Replacements in an antibody Fv against an hsp20-family protein

The target was a small heat shock protein of the hsp20 family from Thermoproteaceae.

Target sequence: MSQDLIEEIRRTFDELSKAIQKTVEDVVRTTTSTVRKITVEQGINIKEQGDDAIIEIDMPGLEPGDISLFVSKEGDYVKAEGARGERKYSKKVFLPFKIEPSTVKASYKNGVLTLTAKKSKPQEIQIKVE

Starting heavy (HC) and light (LC) variable domains, each numbered sequentially: VH: QVQLQESGPGLVAPSQSLSITCTVSGFSLSSSNVNWVRQPPGKGLEWLGMIAAVGSTYYNSALKSRLSISKDNSKSQVFLKMNSLHTDDTARYYCARAPLFYLDYWGQGTTVTVSS VL: DIVLTQSPASLSASVGETVTITCRASGNLYNYLAWYQQKQGKSPQLLVYYANNLADGVPSRFSGSGSGTQYSLKINSLQPDDFGSYYCQHSEGGRSTFGGGTKLEIK

Here is the predicted structure of the unmutated complex.
């Protein structure tokens, strides 16, 4: 096998390796740049964007007055209950982040309960180094 | 601890408007429904209306043209307004929390007398 | 709208007796029926919700039953503190209605 052929094989392998690495980097970048959307179960979606959180809960066939909404004091889960006739919903949704309960706003339209809230900022305690 | 307390004018002249404030503590108005109920002297309970956690309002159909319910979640206050008062509107007025389809905590009520 | 008809409108009974108050509905309530007690000069207090669930702190001598259009509140072994007025209530579609009330008096 000539030295020129060995170099050509090495050069081709290097070009292929670069192309594979770029493809992997593009896939990783595309995946990590998407808005985070978490489907906890069928009919429940959680979106987060910056400091904002949006929780969508499918509860069709109700009036707003048929819905009871609860946010934990710690802001780590929400609970929605509703009923009309034989139709019943009971959803407890643990969040992958904490929200500020005082910022929760809710609306019900087209059978979907939508909650918006601000995410809680992490609390930090300064540790003394001695 | 859940508490509701009504504050109203006491005495009001006929044809004027009634305004009552329900101040709540121990729960959030953004997560609970609040109802208004009145009771004329010596008579039964009459449902007036409700404001849902999401802000939708519902009214007794016989009184709807004269009633308005609103709230301020940040102040923990619910407001009842009734226009064009009659002497028949003399009653004790209550606000009450409704988790779902029942009224688990009631205020003490405030008496409103409609008299010239 | 649903109409609730309570009976009897008034009832006299002695301490130690068992009484039953009924609430009849003009349509199916799907067990979304509550009972309230009101003592003279006081606010109403929840006794029973969802037809048969006792509210916290309510003595077990109270019980609710029924389904569909027919519901009852039973008070076993009446105590002096049980005299007052009783109301049934239903909610649906954001609207509520009360029964006409039952006044329970000492005989």
């Amino acid at each position: 096998m000539s030295q020129d052929l060995i170099e050509e094989i090495r050069r081709t392998f290097d070009e292929l390796s670069k192309a594979i690495q770029k493809t992997v980097e593009d896939v990783v970048r595309t995946t990590t740049s998407t808005v985070r959307k978490i489907t906890v179960e069928q009919g429940i979606n959680i979106k987060e964007q910056g400091d904002d959180a949006i929780i969508e809960i499918d509860m069709p066939g109700l009036e707003p007055g048929d819905i009871s909404l609860f946010v934990s004091k710690e802001g780590d889960y929400v609970k929605a209950e509703g009923a009309r006739g034989e139709r019943k919903y009971s959803k407890k949704v643990f969040l992958p982040f904490k929200i500020e309960p005082s910022t929760v706003k809710a609306s019900y339209k087209n059978g979907v309960l939508t909650l918006t809230a601000k995410k809680s900022k992490p609390q930090e305690i300064q540790i003394k180094v001695e | 601890q859940v508490q509701l307390q009504e504050s109203g004018p006491g005495l009001v002249a006929p044809s004027q408007s009634l305004s009552i404030t329900c101040t709540v503590s121990g729960f959030s108005l953004s997560s609970s429904n609040v109802n208004w109920v009145r009771q004329p002297p010596g008579k039964g309970l009459e449902w007036l209306g409700m404001i849902a956690a999401v802000g939708s309002t519902y009214y007794n159909s016989a009184l709807k043209s004269r009633l308005s319910i609103s709230k301020d979640n940040s102040k923990s206050q619910v407001f009842l307004k009734m226009n064009s008062l009659h002497t028949d509107d003399t009653a004790r007025y209550y606000c009450a929390r409704a988790p779902l389809f029942y009224l688990d905590y009631w205020g003490q009520g405030t008496t409103v007398t409609v008299s010239s | 709208d649903i109409v609730l008809t309570q009976s009897p409108a008034s009832l006299s009974a002695s301490v130690g007796e068992t009484v039953t108050i009924t609430c009849r509905a003009s349509g199916n309530l799907y067990n979304y029926l509550a009972w309230y007690q009101q003592k003279q000069g006081k606010s109403p207090q929840l006794l029973v919700y969802y037809a048969n669930n006792l509210a916290d702190g309510v003595p077990s001598r109270f019980s609710g039953s029924g389904s569909g259009t027919q519901y009852s509140l039973k008070i076993n072994s009446l105590q002096p503190d049980d005299f007052g007025s009783y109301y049934c209530q239903h909610s649906e579609g954001g609207r509520s209605t009360f029964g006409g009330g039952t006044k329970l008096e000492i005989k």

All structures and binding outcomes described here were predicted by computation, not measured.

HC p.Leu100Ile altered a CDR-H3 leucine that lay against target Asp66, Ile67, Ser68, Glu81 and Gly82. In terms of predicted binding, it was a large step backward from the starting design. The variant could not be placed reliably on the target. Isoleucine branches closer to the backbone, so shape probably mattered beyond hydrophobicity.

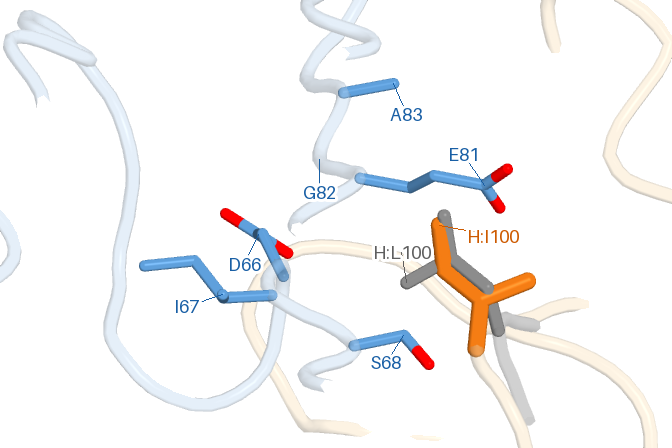
HC p.Leu100Ile overlaid on the earlier pose, with the old side chain gray, the new one orange, and target Asp66–Ser68 and Glu81–Ala83 blue. Dashes in these pictures mark polar contacts in a single prediction; only those that persist from model to model count as bonds in the text.

HC p.Asn33Asp changed a CDR-H1 residue hydrogen-bonded to the backbone of target Gly65. Binding was predicted to be much poorer. No dependable pose emerged, perhaps because aspartate lacks the amide's hydrogen-bond donor and brought negative charge toward an acidic loop.

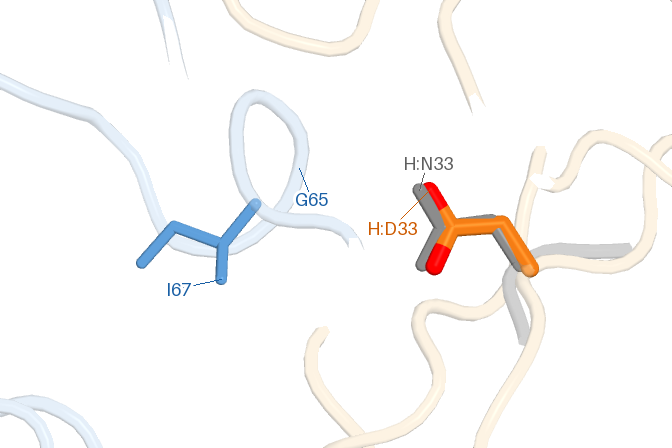
HC p.Asn33Asp overlaid on the earlier pose, beside target Gly65 and Ile67.

LC p.Asn31Asp involved a CDR-L1 residue with no stable target contact. The computed verdict for binding was improvement, and this variant became the running best. Asp31 made no stable contact either, but HC Ser30 gained a hydrogen bond to the backbone of target Val104, and HC Ser31 met target Leu69. The contacts did not explain how the replacement produced these gains.

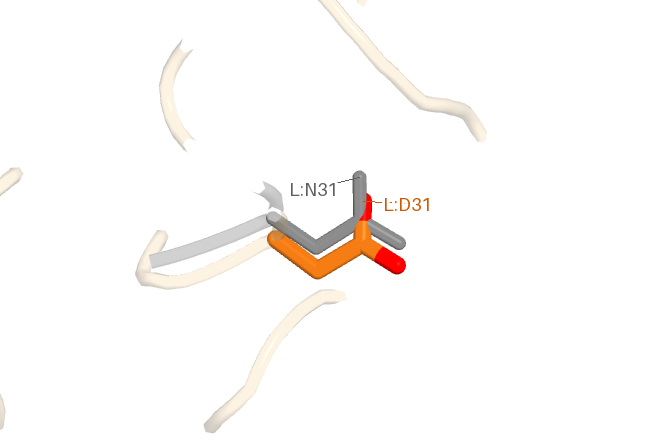
LC p.Asn31Asp, with no target residue close enough to draw.

HC p.Leu100Pro returned to the leucine spanning target Asp66–Ser68, Glu81 and Gly82. The variant was expected to fall far short of the running best. Proline kept Asp66–Ser68 but missed Glu81 and Gly82, and the hydrogen bonds from HC Pro99 and HC Ser30 disappeared. As with isoleucine, leucine's particular reach and shape seemed hard to replace.

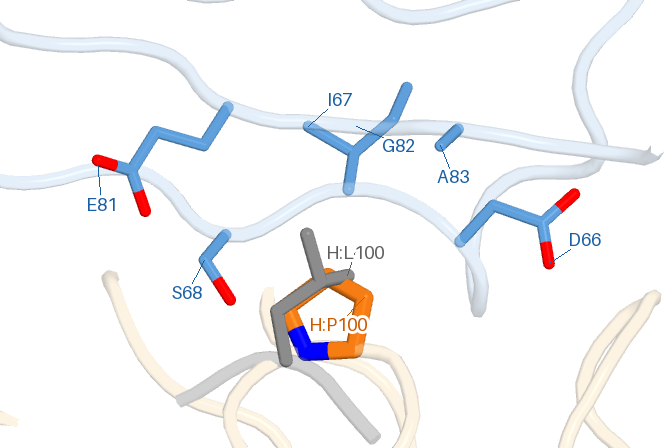
HC p.Leu100Pro with target Asp66–Ser68 and Glu81–Ala83.

LC p.Gly93Tyr replaced a CDR-L3 glycine whose backbone hydrogen-bonded to target Asp66. For predicted binding, this was a major setback. The complex had no reliable arrangement, suggesting that a ring could not fit where the backbone approached so closely.

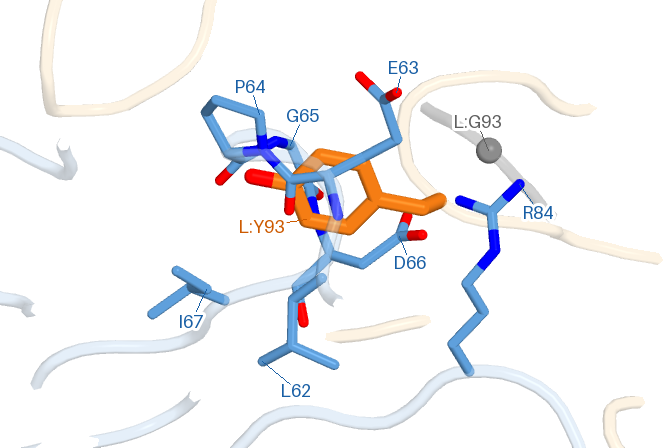
LC p.Gly93Tyr overlaid on the earlier pose, near target Leu62–Ile67 and Arg84.

HC p.Val54Tyr changed a CDR-H2 valine resting on target Pro64, Ala106 and Ser107. Modelled binding was far poorer. The variant's position on the target was uncertain; tyrosine may have been too bulky, with its hydroxyl poorly suited to the largely nonpolar surroundings.

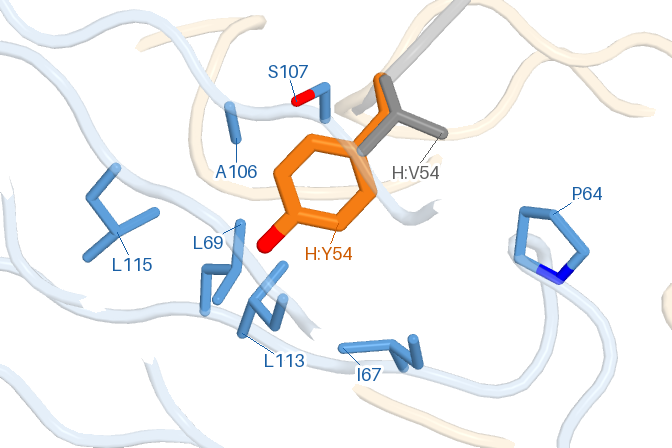
HC p.Val54Tyr overlaid on the earlier pose, near target Pro64, Ile67, Leu69, Ala106 and Ser107.

LC p.Gly94Leu altered the next CDR-L3 glycine, whose backbone also bonded to target Asp66 in the running best. The predicted verdict was severe impairment. No trustworthy pose was found. This turn probably needed glycine's small size or conformational freedom.

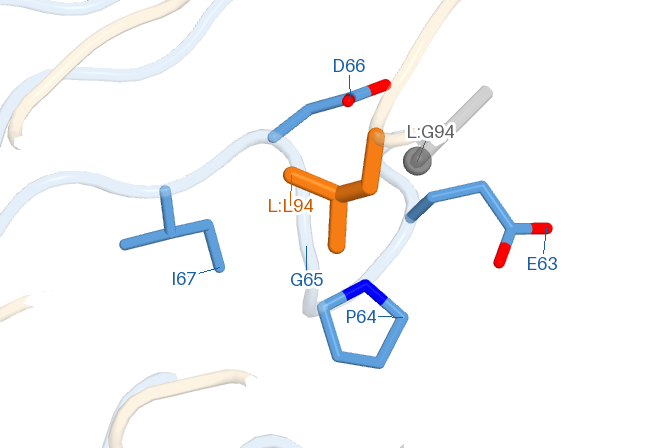
LC p.Gly94Leu overlaid on the earlier pose, near target Glu63–Ile67.

HC p.Pro99Leu replaced a CDR-H3 proline whose backbone hydrogen-bonded to target Ser68. The variant was expected to fall short of the running best. Leu99 reached target Phe70, while HC Leu100 took over the Ser68 bond and left target Asp66 and Ile67. LC Gly94 also lost its bond to Asp66. Proline had probably held the loop in register.

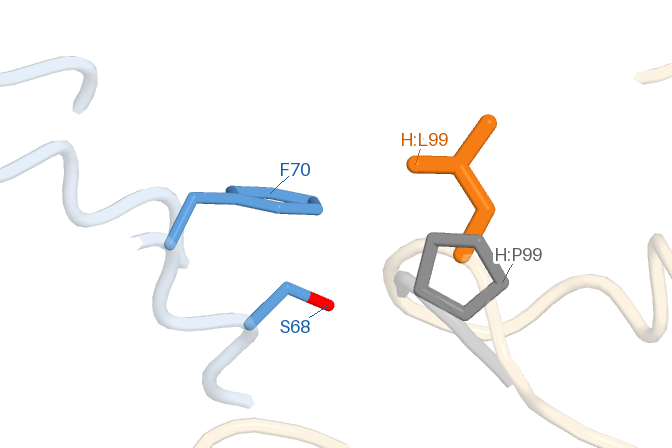
HC p.Pro99Leu with target Ser68 and Phe70, the earlier binder overlaid on the new pose.

HC p.Ser31Ile changed the CDR-H1 serine touching target Leu69. In terms of predicted binding, it was a large improvement, and the variant became the running best, retaining LC Asp31. Isoleucine contacted target Leu69, Val71 and Val104. Covering this hydrophobic patch apparently outweighed HC Leu100's loss of target Ile67 and Ser68. HC Asn33 also switched its hydrogen bond from the backbone of target Gly65 to that of Ile67.

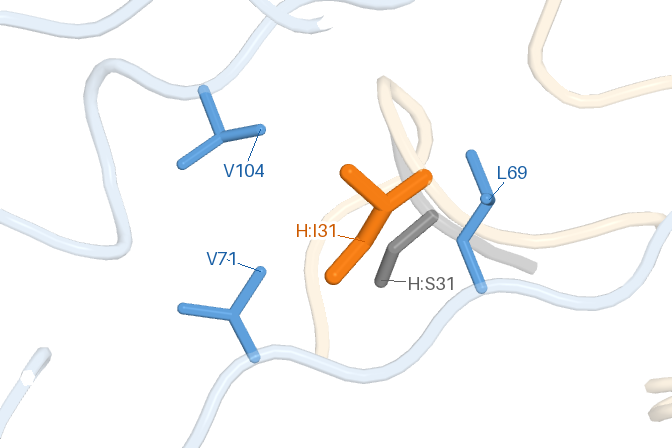
HC p.Ser31Ile with target Leu69, Val71 and Val104.

HC p.Val54Phe revisited the valine, which now touched target Ala106 and Ser107. Binding was predicted to be poorer. The ring kept those partners and added target Pro64, Ile67, Leu69, Tyr108 and Leu113, so broader contact did not ensure a better design. Together with tyrosine, this suggested that an aromatic ring was an awkward fit here.

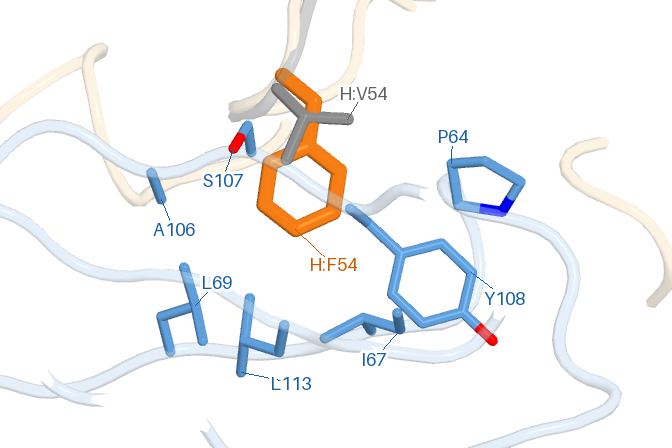
HC p.Val54Phe with target Pro64, Ile67, Leu69, Ala106–Tyr108 and Leu113.

LC p.Tyr50Lys replaced a CDR-L2 tyrosine that only grazed target Glu81. The computed verdict was heavy impairment. Lysine formed no lasting contact, despite its complementary charge. HC Leu100 lost target Asp66 and Gly82, and LC Tyr32 lost its bond to target Gly85. Tyr50 may have been bracing these binder residues.

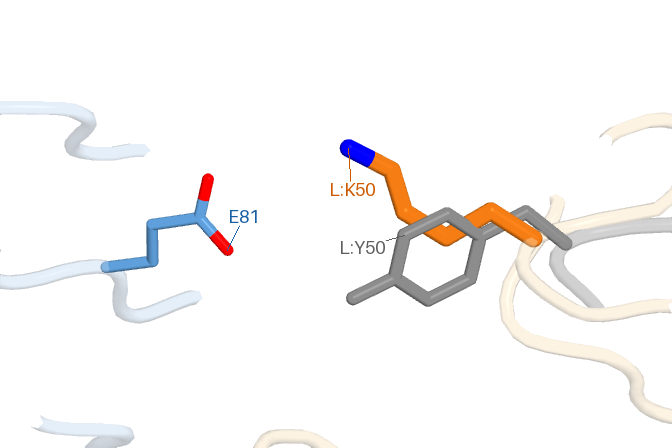
LC p.Tyr50Lys with target Glu81.

HC p.Phe101Arg changed a CDR-H3 ring lying against target Asp66 and Ala83. The variant was expected to bind far less well than the running best. Arginine formed a salt bridge with Asp66 and a hydrogen bond to the Ala83 backbone, but HC Tyr58 lost target Gly65 and LC Gly94 lost Asp66. The new polar bonds apparently could not make up for the ring's fit.

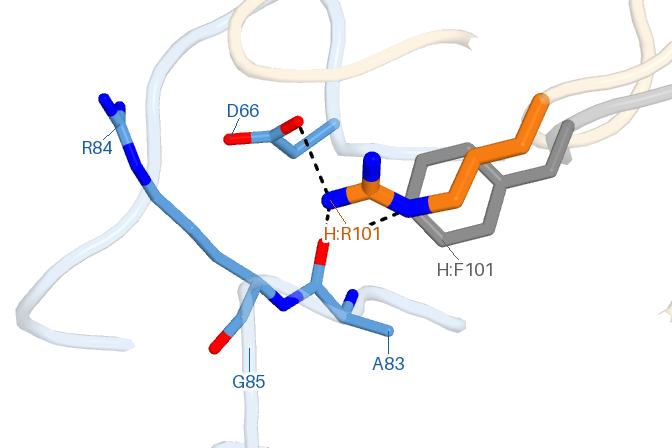
HC p.Phe101Arg with target Asp66 and Ala83–Gly85.

HC p.Phe101Ala removed the same ring from target Asp66 and Ala83. Predicted binding took a large step backward. Alanine held no stable target contact and presumably left a gap. With the arginine result, this pointed to a need for nonpolar bulk.

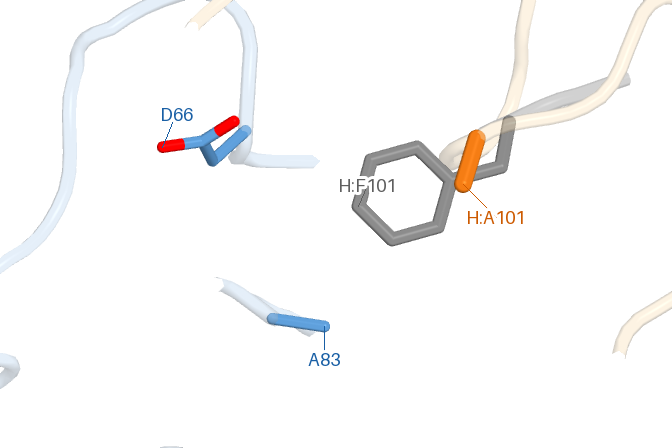
HC p.Phe101Ala with target Asp66 and Ala83.

LC p.Tyr32Asn replaced a CDR-L1 tyrosine that touched target Ala83, Gly85 and Lys88 and hydrogen-bonded to the Gly85 backbone. Binding was predicted to be much poorer. The pose became unreliable. Asparagine can form hydrogen bonds, but it probably lacked the necessary reach and flat surface.

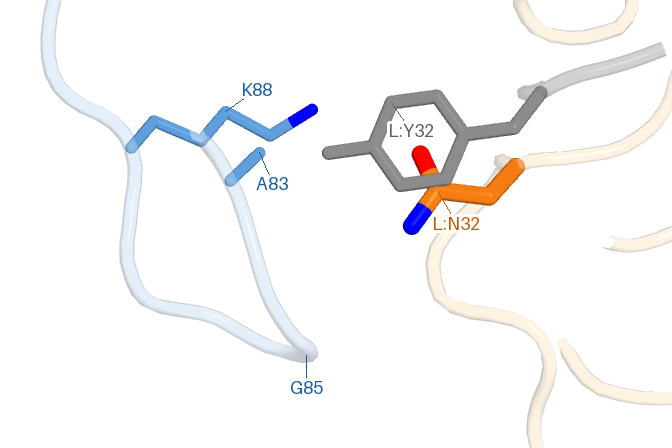
LC p.Tyr32Asn with target Ala83, Gly85 and Lys88.

LC p.Tyr30Asp changed a CDR-L1 tyrosine resting on target Gly85 and Glu86. The modelled verdict was a steep decline. No convincing complex emerged, plausibly because the ring's cover was lost and a negative charge approached Glu86.

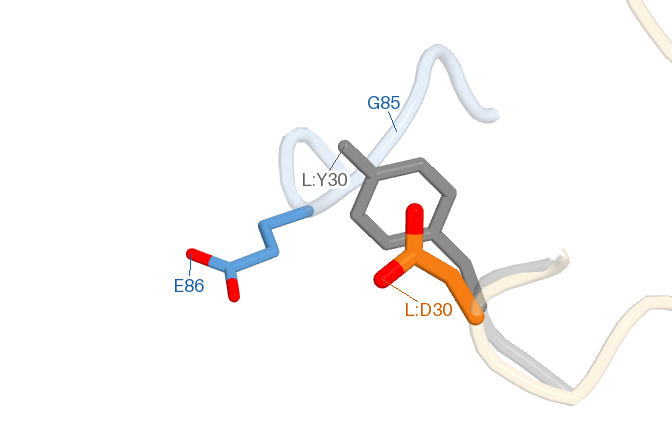
LC p.Tyr30Asp overlaid on the earlier pose, beside target Gly85 and Glu86.

LC p.Tyr32Val again replaced the tyrosine at target Ala83, Gly85 and Lys88. The variant was expected to trail the running best by a wide margin. Valine made no persistent contact, HC Leu100 lost target Asp66 and Gly82, and LC Gly94 lost its Asp66 bond. Short side chains, polar or not, seemed unable to stand in for tyrosine.

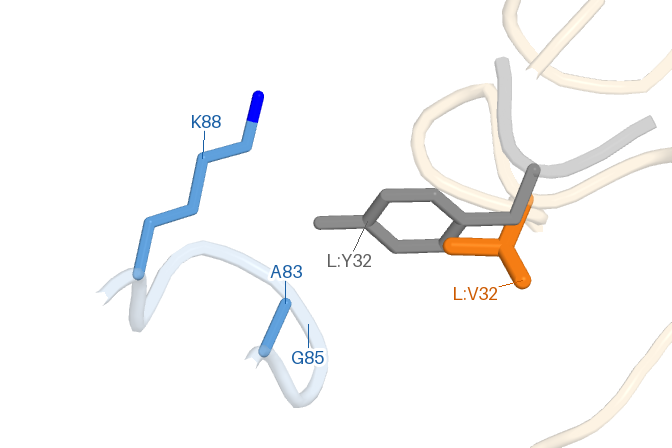
LC p.Tyr32Val with target Ala83, Gly85 and Lys88.

The overall best design carried LC p.Asn31Asp and HC p.Ser31Ile. It had a confidently modelled interface and was predicted to bind far better than the starting design.

Final sequence: VH: QVQLQESGPGLVAPSQSLSITCTVSGFSLSISNVNWVRQPPGKGLEWLGMIAAVGSTYYNSALKSRLSISKDNSKSQVFLKMNSLHTDDTARYYCARAPLFYLDYWGQGTTVTVSS VL: DIVLTQSPASLSASVGETVTITCRASGNLYDYLAWYQQKQGKSPQLLVYYANNLADGVPSRFSGSGSGTQYSLKINSLQPDDFGSYYCQHSEGGRSTFGGGTKLEIK

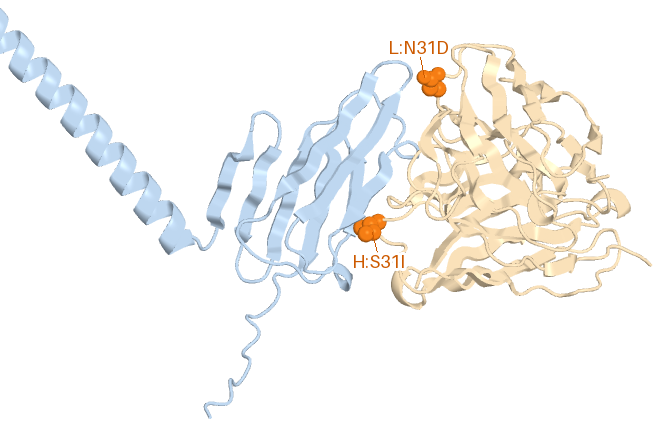
The final complex, with the target pale blue, the binder pale orange and the side chains that differ from the start as orange spheres.

Overall, the predictions favored a hydrophobic side chain at HC 31, isoleucine here, over target Leu69, Val71 and Val104, and a compact valine at HC 54 against target Ala106 and Ser107. Around target Gly65–Ser68, they favored the neutral amide of HC Asn33 and backbone hydrogen bonds from HC Pro99, LC Gly93 and LC Gly94. HC Met50 and Tyr58 also covered Gly65, but were never varied. Target Asp66 and Glu81–Ala83 suited the nonpolar shapes of HC Leu100 and Phe101, while the surface from target Ala83 to Lys88 suited tyrosines at LC 30 and 32. At the margins, LC Tyr50 and Asp31 were preferred despite little or no direct contact.

The predictions disfavored aromatic rings at HC 54, bulk in place of the CDR-L3 glycines, reshaping HC Pro99 or Leu100, and shrinking the contacting aromatics. They also disfavored aspartate beside the target's acidic loops, and trading a ring for a positive charge, even when a salt bridge formed.